# Mutating a minibinder against a bacterial GIY-YIG nuclease family protein

The starting design is an 89-residue minibinder that sets its second and third helices against a helix of its target, a bacterial GIY-YIG nuclease family protein. All structures and binding changes here are computed predictions, not laboratory measurements.

Target: MTTEKRKQLKDAYRDRHPEMGVLFFRCTPTSETFLMSATDIPAKFNHLRFQLADGLCPNKRLQELWKEYGEAAFETGTVKTLKYDDPNADHTEDLELLLELCLLDDPSSQRLWK

Starting design: NEELFELLLEVILEIIEKKFVNPRIFRLVKALMRSNPKSEVRYEALAYILKSAFGLNYDAEELEKIFTSKGNPREALIILQEVVEALKQ

Modelled complex:
């Protein structure tokens, strides 16, 4: 690996800003939508999908729907992003506020977590 | 002008507690009371509350300007008065 290539990899890592904000799982057959905030949306999706596949998702309703209809019946994505400068800062209160806004915008939605 | 922001939220909360309003608006107000004064999302939330609960149209950029330390206190007091007057709606 060249010195220039190594520098490019370091710069990409330092500039890593995973998408932060509110994600959704939507069961298309029932129109049930589950929202949660995440500091790293792609990583949270991977973690949740792993839990759902193993039957260990803490949200019992989401787990029931996943078992009944399967992954292919779900739509997933990002509802809204939180812009941030420092990924290591505490974003808990901003994410909570953003989640409450998203829940207001979709009265049919519910919290995935709690 | 964080003091005026806090006063406005206390007034809004009292109004909401006495009315049958959307429970999600109540939770949004509570979350907003804990929010960081430098949060951009704070002023989006306030704009939503003012429109949804009181029919008042302010955008987030306008509210941020009004309620920061460089904002004009008179403009913040106008918003407070509008909220109080909407109480009788």
């Amino acid at each position: 690996m060249t010195t220039e290539k190594r520098k490019q990899l370091k710069d990409a890592y330092r500039d890593r800003h995973p998408e932060m904000g509110v994600l959704f799982f939507r069961c298309t057959p029932t129109s049930e939508t589950f929202l949660m905030s995440a500091t790293d949306i792609p990583a949270k999706f991977n973690h949740l999908r792993f839990q759902l596949a193993d039957g260990l998702c803490p949200n019992k309703r989401l787990q029931e729907l996943w078992k009944e209809y399967g992954e292919a019946a779900f739509e997933t994505g990002t509802v809204k992003t939180l812009k941030y400068d420092d990924p290591n800062a505490d974003h808990t209160e901003d994410l909570e506020l953003l989640l409450e806004l998203c829940l207001l915008d979709d009265p049919s939605s519910q919290r995935l977590w709690k | 002008n964080e003091e005026l922001f806090e006063l406005l939220l206390e007034v809004i909360l009292e109004i909401i507690e006495k009315k049958f309003v959307n429970p999600r608006i109540f939770r949004l107000v509570k979350a907003l009371m804990r929010s960081n004064p430098k949060s951009e999302v704070r002023y989006e939330a306030l704009a939503y509350i003012l429109k949804s609960a009181f029919g008042l149209n302010y955008d987030a950029e306008e509210l941020e300007k009004i309620f920061t330390s460089k904002g004009n206190p008179r403009e913040a007091l106008i918003i407070l008065q509008e909220v109080v007057e909407a109480l009788k709606q």

The binder's L28, A31, L32, V41, A45 and Y48 cover a hydrophobic patch formed by target L97, L98, L101 and L104. Around it, binder R27, R34 and E44 form salt bridges with target E100, E96 and K80, respectively. Each variant is compared with its parent, the best design so far.

## E to S at position 40

What does E to S at position 40 do to binding?

Prediction: Binding is about the same. In binder helix 3, E40 has no steady partner, whereas serine hydrogen-bonds to the backbone of target K83. The new bond brings no evident gain, and the parent stays.

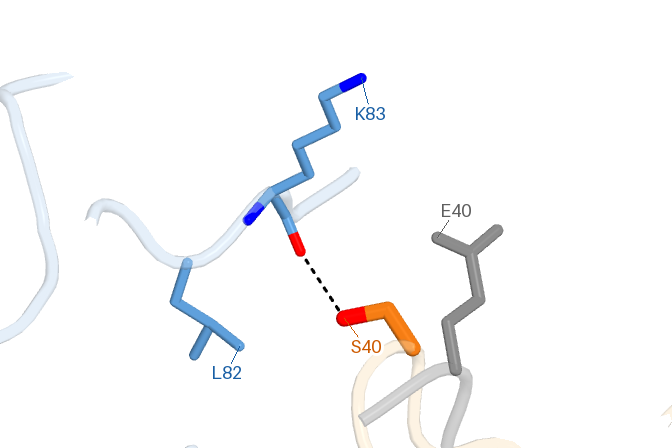
E to S at position 40, with the old side chain gray, the new one orange, and target L82 and K83 blue. Here and below, any dashes link polar atoms that lie close in one sampled model; only those that persist from model to model count as bonds in the text.

## A to I at position 45

Is binding preserved with A to I at position 45?

Prediction: No, it is greatly reduced. A45, in binder helix 3, rests against target L97 and L101. Isoleucine is also hydrophobic, but this variant cannot be placed reliably on the target, suggesting that the branched side chain lacks room.

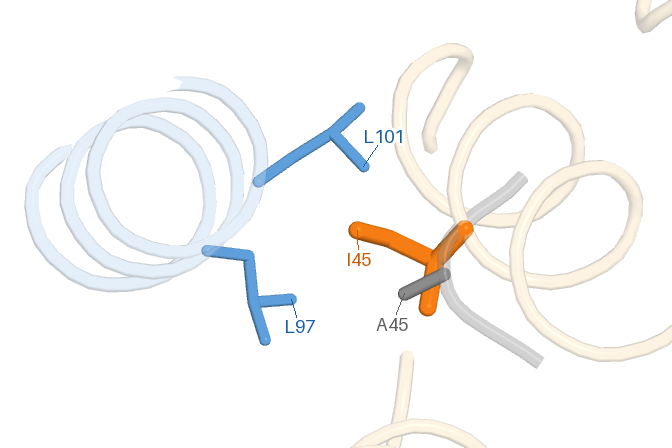
A to I at position 45, beside target L97 and L101.

## N to D at position 22

How does N to D at position 22 look for binding?

Prediction: Unremarkable, with binding essentially unchanged. The binder's loop residue N22 only grazes target L104, and aspartate makes no lasting contact, so little seems to be at stake. The parent stays.

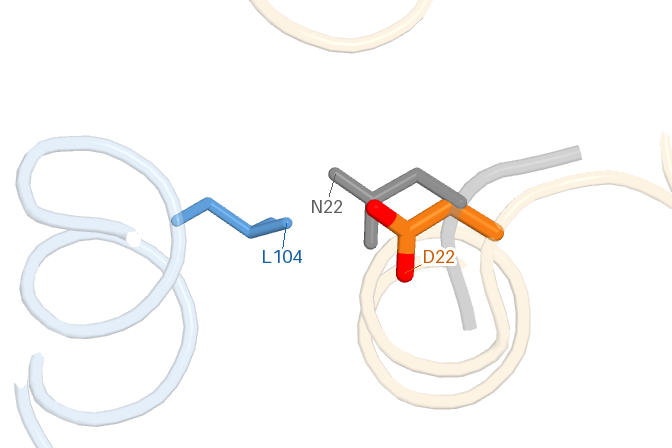
N to D at position 22, with target L104.

## R to F at position 24 and R to H at position 27

What follows from R to F at position 24 together with R to H at position 27?

Prediction: Much weaker binding. In binder helix 2, R24 hydrogen-bonds to the target backbone at L103, D106 and S109, while R27 pairs with target E100. The variant has no dependable bound arrangement. Neither ring offers arginine's reach or reliable charge, but the two effects cannot be separated.

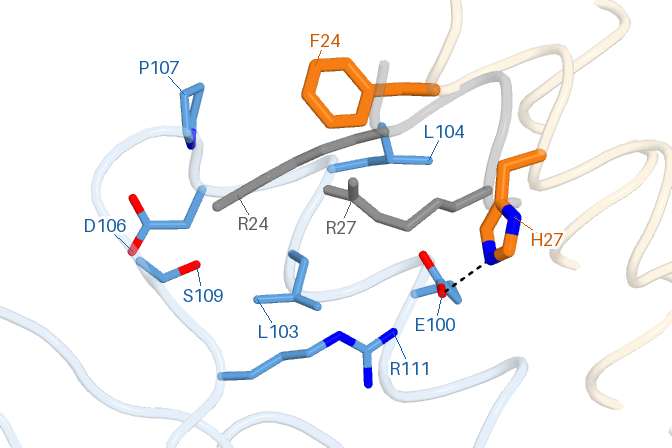
R to F at position 24 and R to H at position 27, with target residues including E100, L103, D106 and S109.

## R to I at position 24

Does binding survive R to I at position 24 alone?

Prediction: It is reduced. Besides its hydrogen bonds, binder R24 lies against target L103, L104 and P107. With isoleucine, the binder's placement becomes uncertain, perhaps because the side chain keeps bulk here without offering hydrogen bonds.

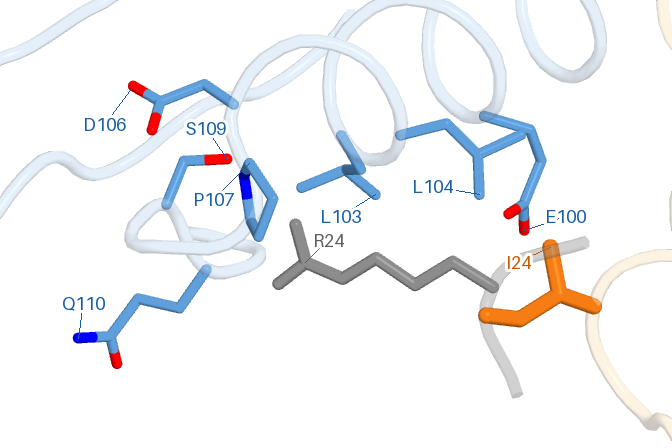
R to I at position 24, with target residues including L103, L104 and P107.

## A to Y at position 45

How does binding fare with A to Y at position 45?

Prediction: Very poorly; it deteriorates sharply. Where the binder's alanine fits against target L97 and L101, tyrosine yields no convincing complex. Its ring probably holds the helices apart.

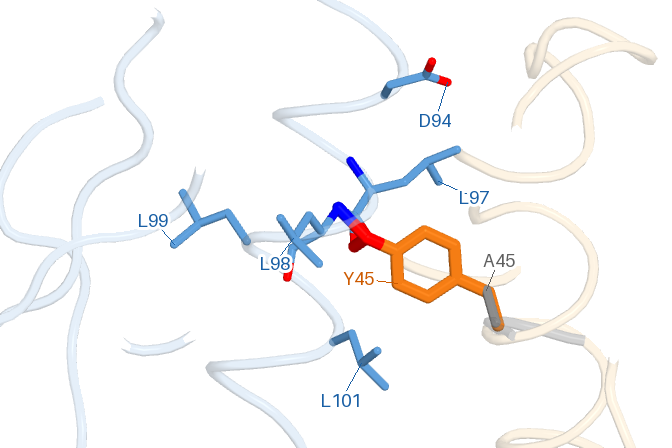
A to Y at position 45, with target residues including L97, L98 and L101.

## R to G at position 24

What is the consequence of R to G at position 24?

Prediction: Enhanced binding. The binder gives up arginine's hydrogen bonds to the target backbone, and glycine merely brushes target L104, so the contacts do not explain the gain. Removing the side chain may let the helix settle in a way that isoleucine does not. This variant becomes the parent.

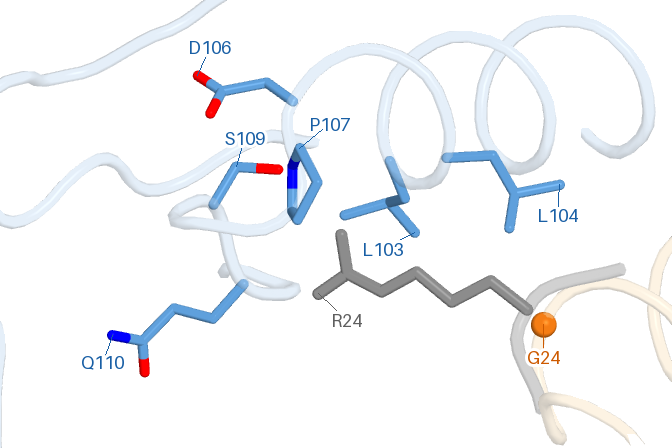
R to G at position 24, with target residues including L103, L104, D106 and S109.

## L to V at position 28

Is binding preserved with L to V at position 28?

Prediction: Preserved and improved. In binder helix 2, L28 touches target E100, L101 and L104; valine keeps E100 and L104. Elsewhere, binder V41 gains packing against target L82 and D94, and binder Y48 gains a hydrogen bond to target D105. The shorter side chain may help helix 3 seat itself. V28 joins G24 in the parent.

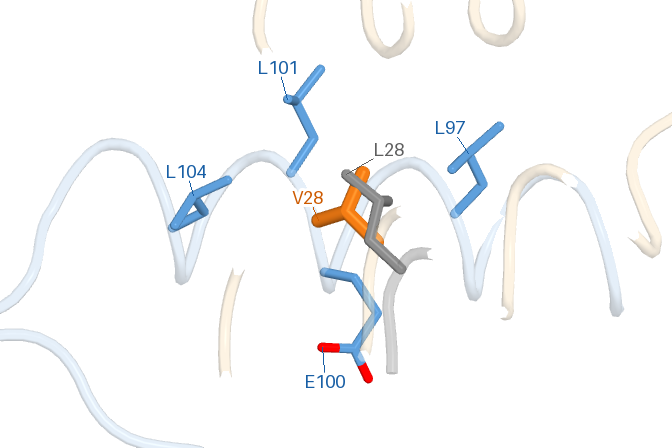
L to V at position 28, with target L97, E100, L101 and L104.

## V to A at position 28

How does V to A at position 28 look for binding?

Prediction: Poor; binding falls steeply. Valine packs against target E100 and L104, whereas alanine only skims these and L97. Binder Y48 gains a hydrogen bond to the target's L104 backbone, but binder V41 loses target L82 and D94, and binder E44 loses target K80. Alanine seems too small for the space that valine fills.

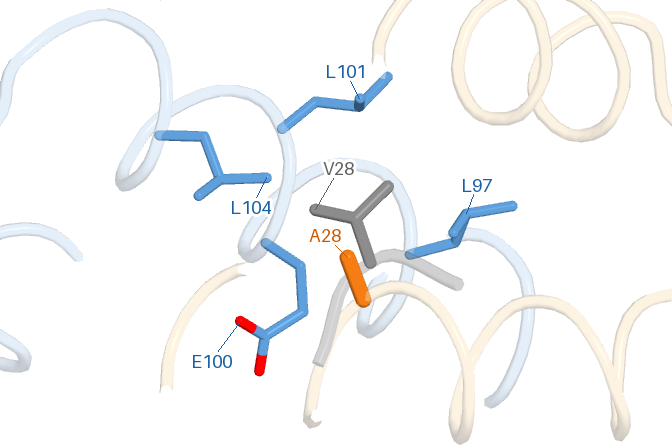
V to A at position 28, with target L97, E100, L101 and L104.

## L to Q at position 32 and E to K at position 40

What do L to Q at position 32 and E to K at position 40 do together?

Prediction: They reduce binding. Binder Q32 still meets target L97, but puts a polar amide where leucine offered a hydrophobic match. Binder K40 loses glutamate's faint touch on target K83, and the bridge from binder E44 to target K80 disappears. Either poorer packing or repulsion between lysines could contribute.

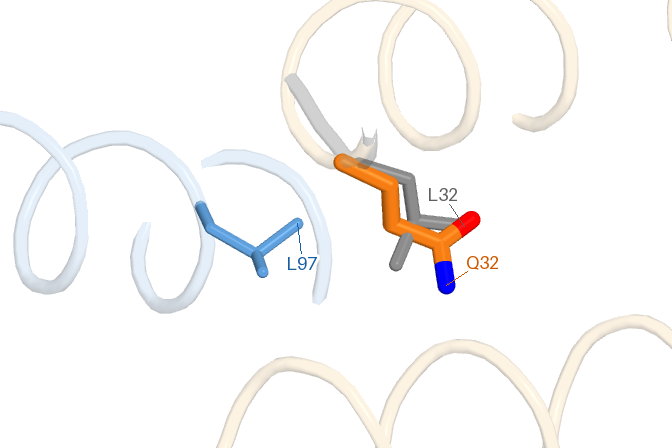
L to Q at position 32, beside target L97.

## S to Y at position 39 and V to H at position 41

Does binding hold with S to Y at position 39 and V to H at position 41?

Prediction: No, it drops greatly. In the parent, loop residue S39 hydrogen-bonds to target D94, and V41 nestles among target L82, D94, L97 and L98. The variant finds no reliable position. Either larger side chain might crowd this corner.

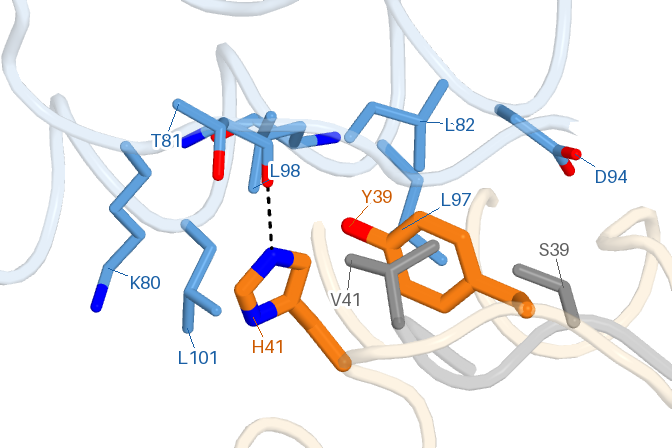
S to Y at position 39 and V to H at position 41, with target residues including L82, D94, L97 and L98.

## A to K at position 45

What is the outlook for A to K at position 45?

Prediction: Poor, with far weaker binding. Binder A45 faces target L97 and L101, and no trustworthy complex emerges with lysine. Both its length and its charge are likely to suit these leucines badly.

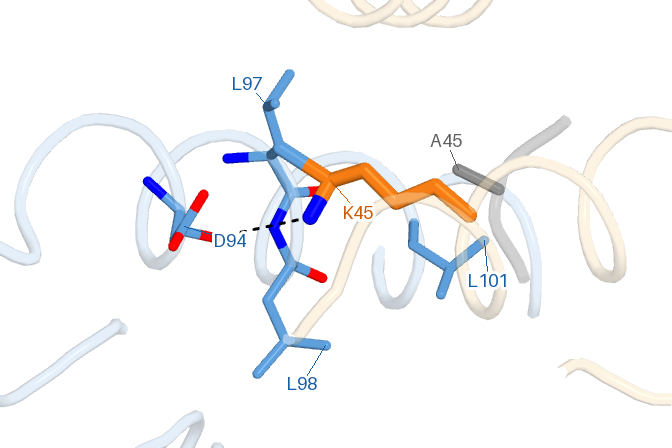
A to K at position 45, with target D94, L97, L98 and L101.

## I to F at position 25 and R to K at position 34

What is the effect of I to F at position 25 with R to K at position 34?

Prediction: Stronger binding. In binder helix 2, F25 lies against target L104 as isoleucine did, possibly covering it better. Binder K34 keeps the salt bridge to target E96 but loses arginine's bridge and packing with E93. The bridge from binder E44 to target K80 also goes. The contacts leave the gain unexplained, and neither mutation can be credited alone. Both enter the parent.

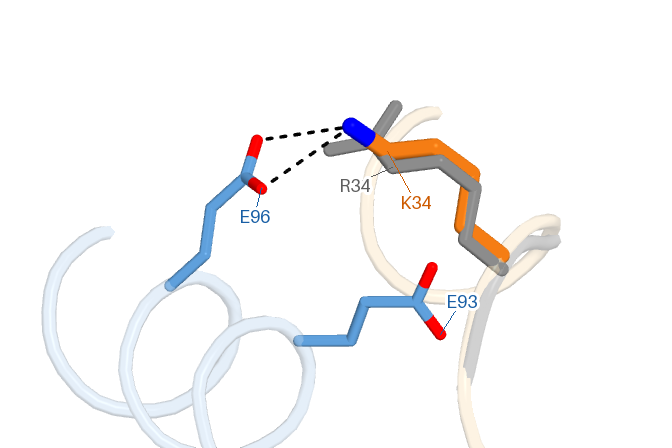
R to K at position 34, with target E93 and E96.

## L to K at position 13 and E to S at position 40

Is binding preserved with L to K at position 13 and E to S at position 40?

Prediction: Yes, essentially preserved. Position 13, in binder helix 1, has no stable target contact with either residue. In this parent E40 forms a salt bridge with target K83, which serine gives up at no apparent cost. Neither mutation is kept.

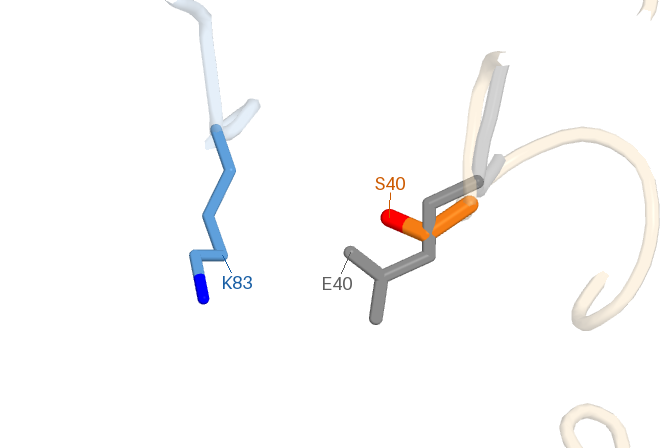
E to S at position 40, with target K83.

## Y to E at position 48

How does Y to E at position 48 look for binding?

Prediction: Poor; binding deteriorates. Y48, in binder helix 3, spans target L101, L104 and D105 and hydrogen-bonds to D105. Glutamate retains only the L101 packing and brings a negative charge near D105, which probably repels it.

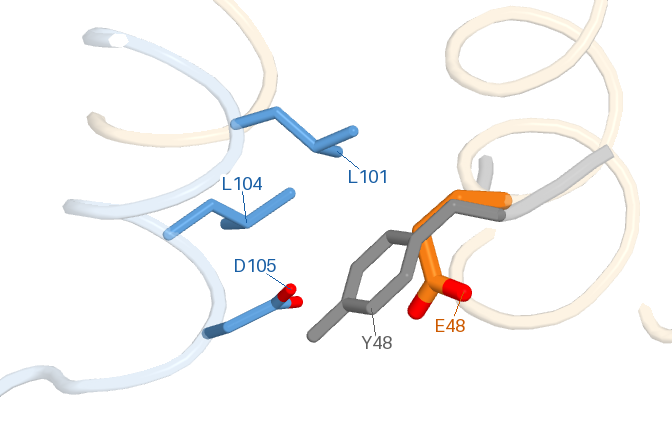
Y to E at position 48, with target L101, L104 and D105.

## E to Q at position 40

What does E to Q at position 40 mean for binding?

Prediction: Little change. The binder's neutral glutamine trades the salt bridge with target K83 for a glancing contact, again suggesting that this charge pair adds little. The parent stays.

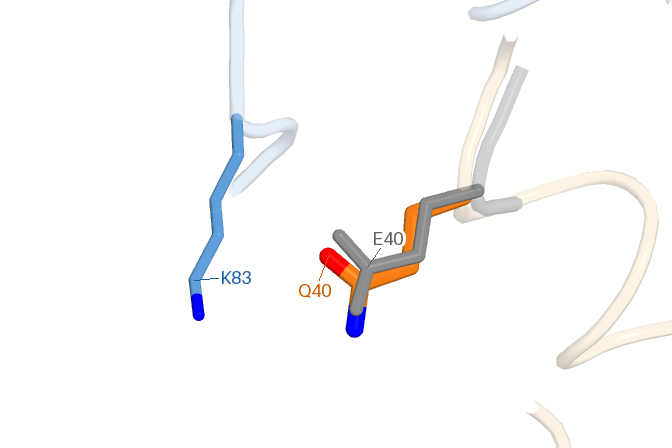
E to Q at position 40, with target K83.

## A to V at position 31

Is binding maintained with A to V at position 31?

Prediction: No, it is sharply reduced. A31, in binder helix 2, sits against target L97. Valine touches target E96 as well, but binder V41 loses target L82 and D94. The added bulk may act as a wedge, gaining a local contact while spoiling the fit farther away.

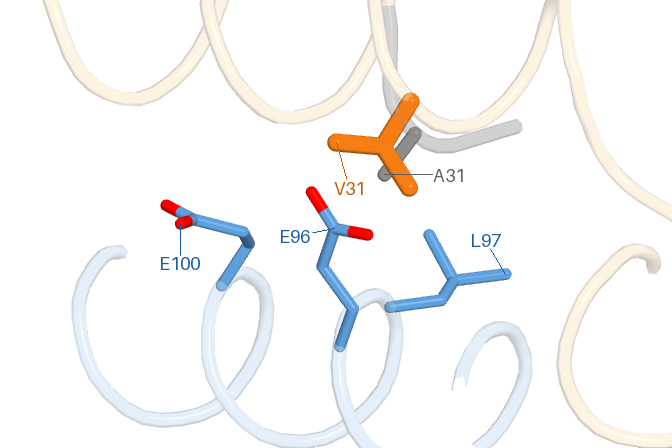
A to V at position 31, with target E96, L97 and E100.

## A to F at position 45

How does binding fare with A to F at position 45?

Prediction: Badly; it is far weaker. The binder's alanine contacts with target L97 and L101 give way to an uncertain placement. Since isoleucine, tyrosine and lysine do the same, size is the likely common cause.

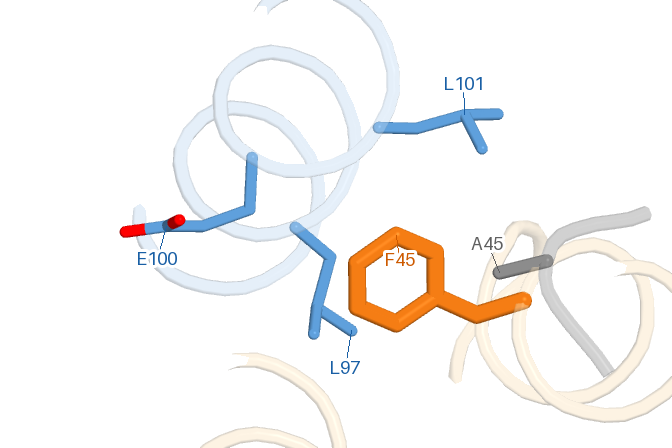
A to F at position 45, with target L97, E100 and L101.

## The resulting design and what the target favors

The best design carries R to G at position 24, I to F at position 25, L to V at position 28 and R to K at position 34. It is predicted to bind far better than the starting design, with a confidently modelled interface.

Final design: NEELFELLLEVILEIIEKKFVNPGFFRVVKALMKSNPKSEVRYEALAYILKSAFGLNYDAEELEKIFTSKGNPREALIILQEVVEALKQ

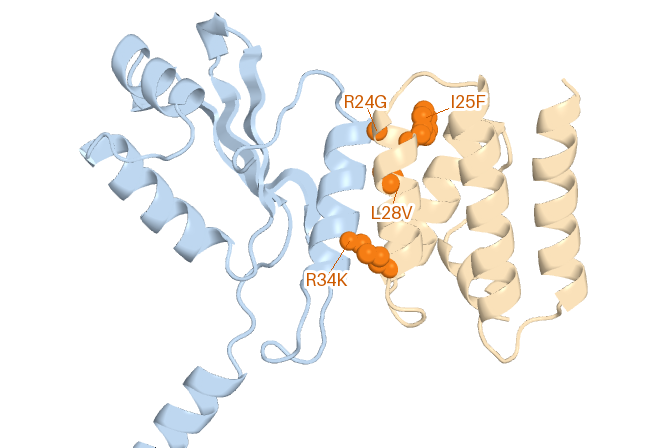
The final complex, with the target pale blue, the binder pale orange and side chains that differ from the start as orange spheres.

The predictions favor a closely fitted hydrophobic face over target L97, L98, L101 and L104. On the binder, that means alanine at 31 and 45, valine at 28, nonpolar L32 and V41, and a tyrosine at 48 that both packs and hydrogen-bonds to target D105. Glycine is the best residue tried at 24, while F25 and K34 are supported only as a pair.

Around this face, the favored design meets target E100, E96 and D94 with binder R27, K34 and S39, though none is tested alone. Salt bridges to target K80 and K83 appear dispensable. The predictions argue against enlarging binder positions 31 or 45, shrinking 28 to alanine, or placing isoleucine at 24 or glutamate at 48. Paired mutations also suggest caution with a polar residue at 32 and with bulk at 39 or 41.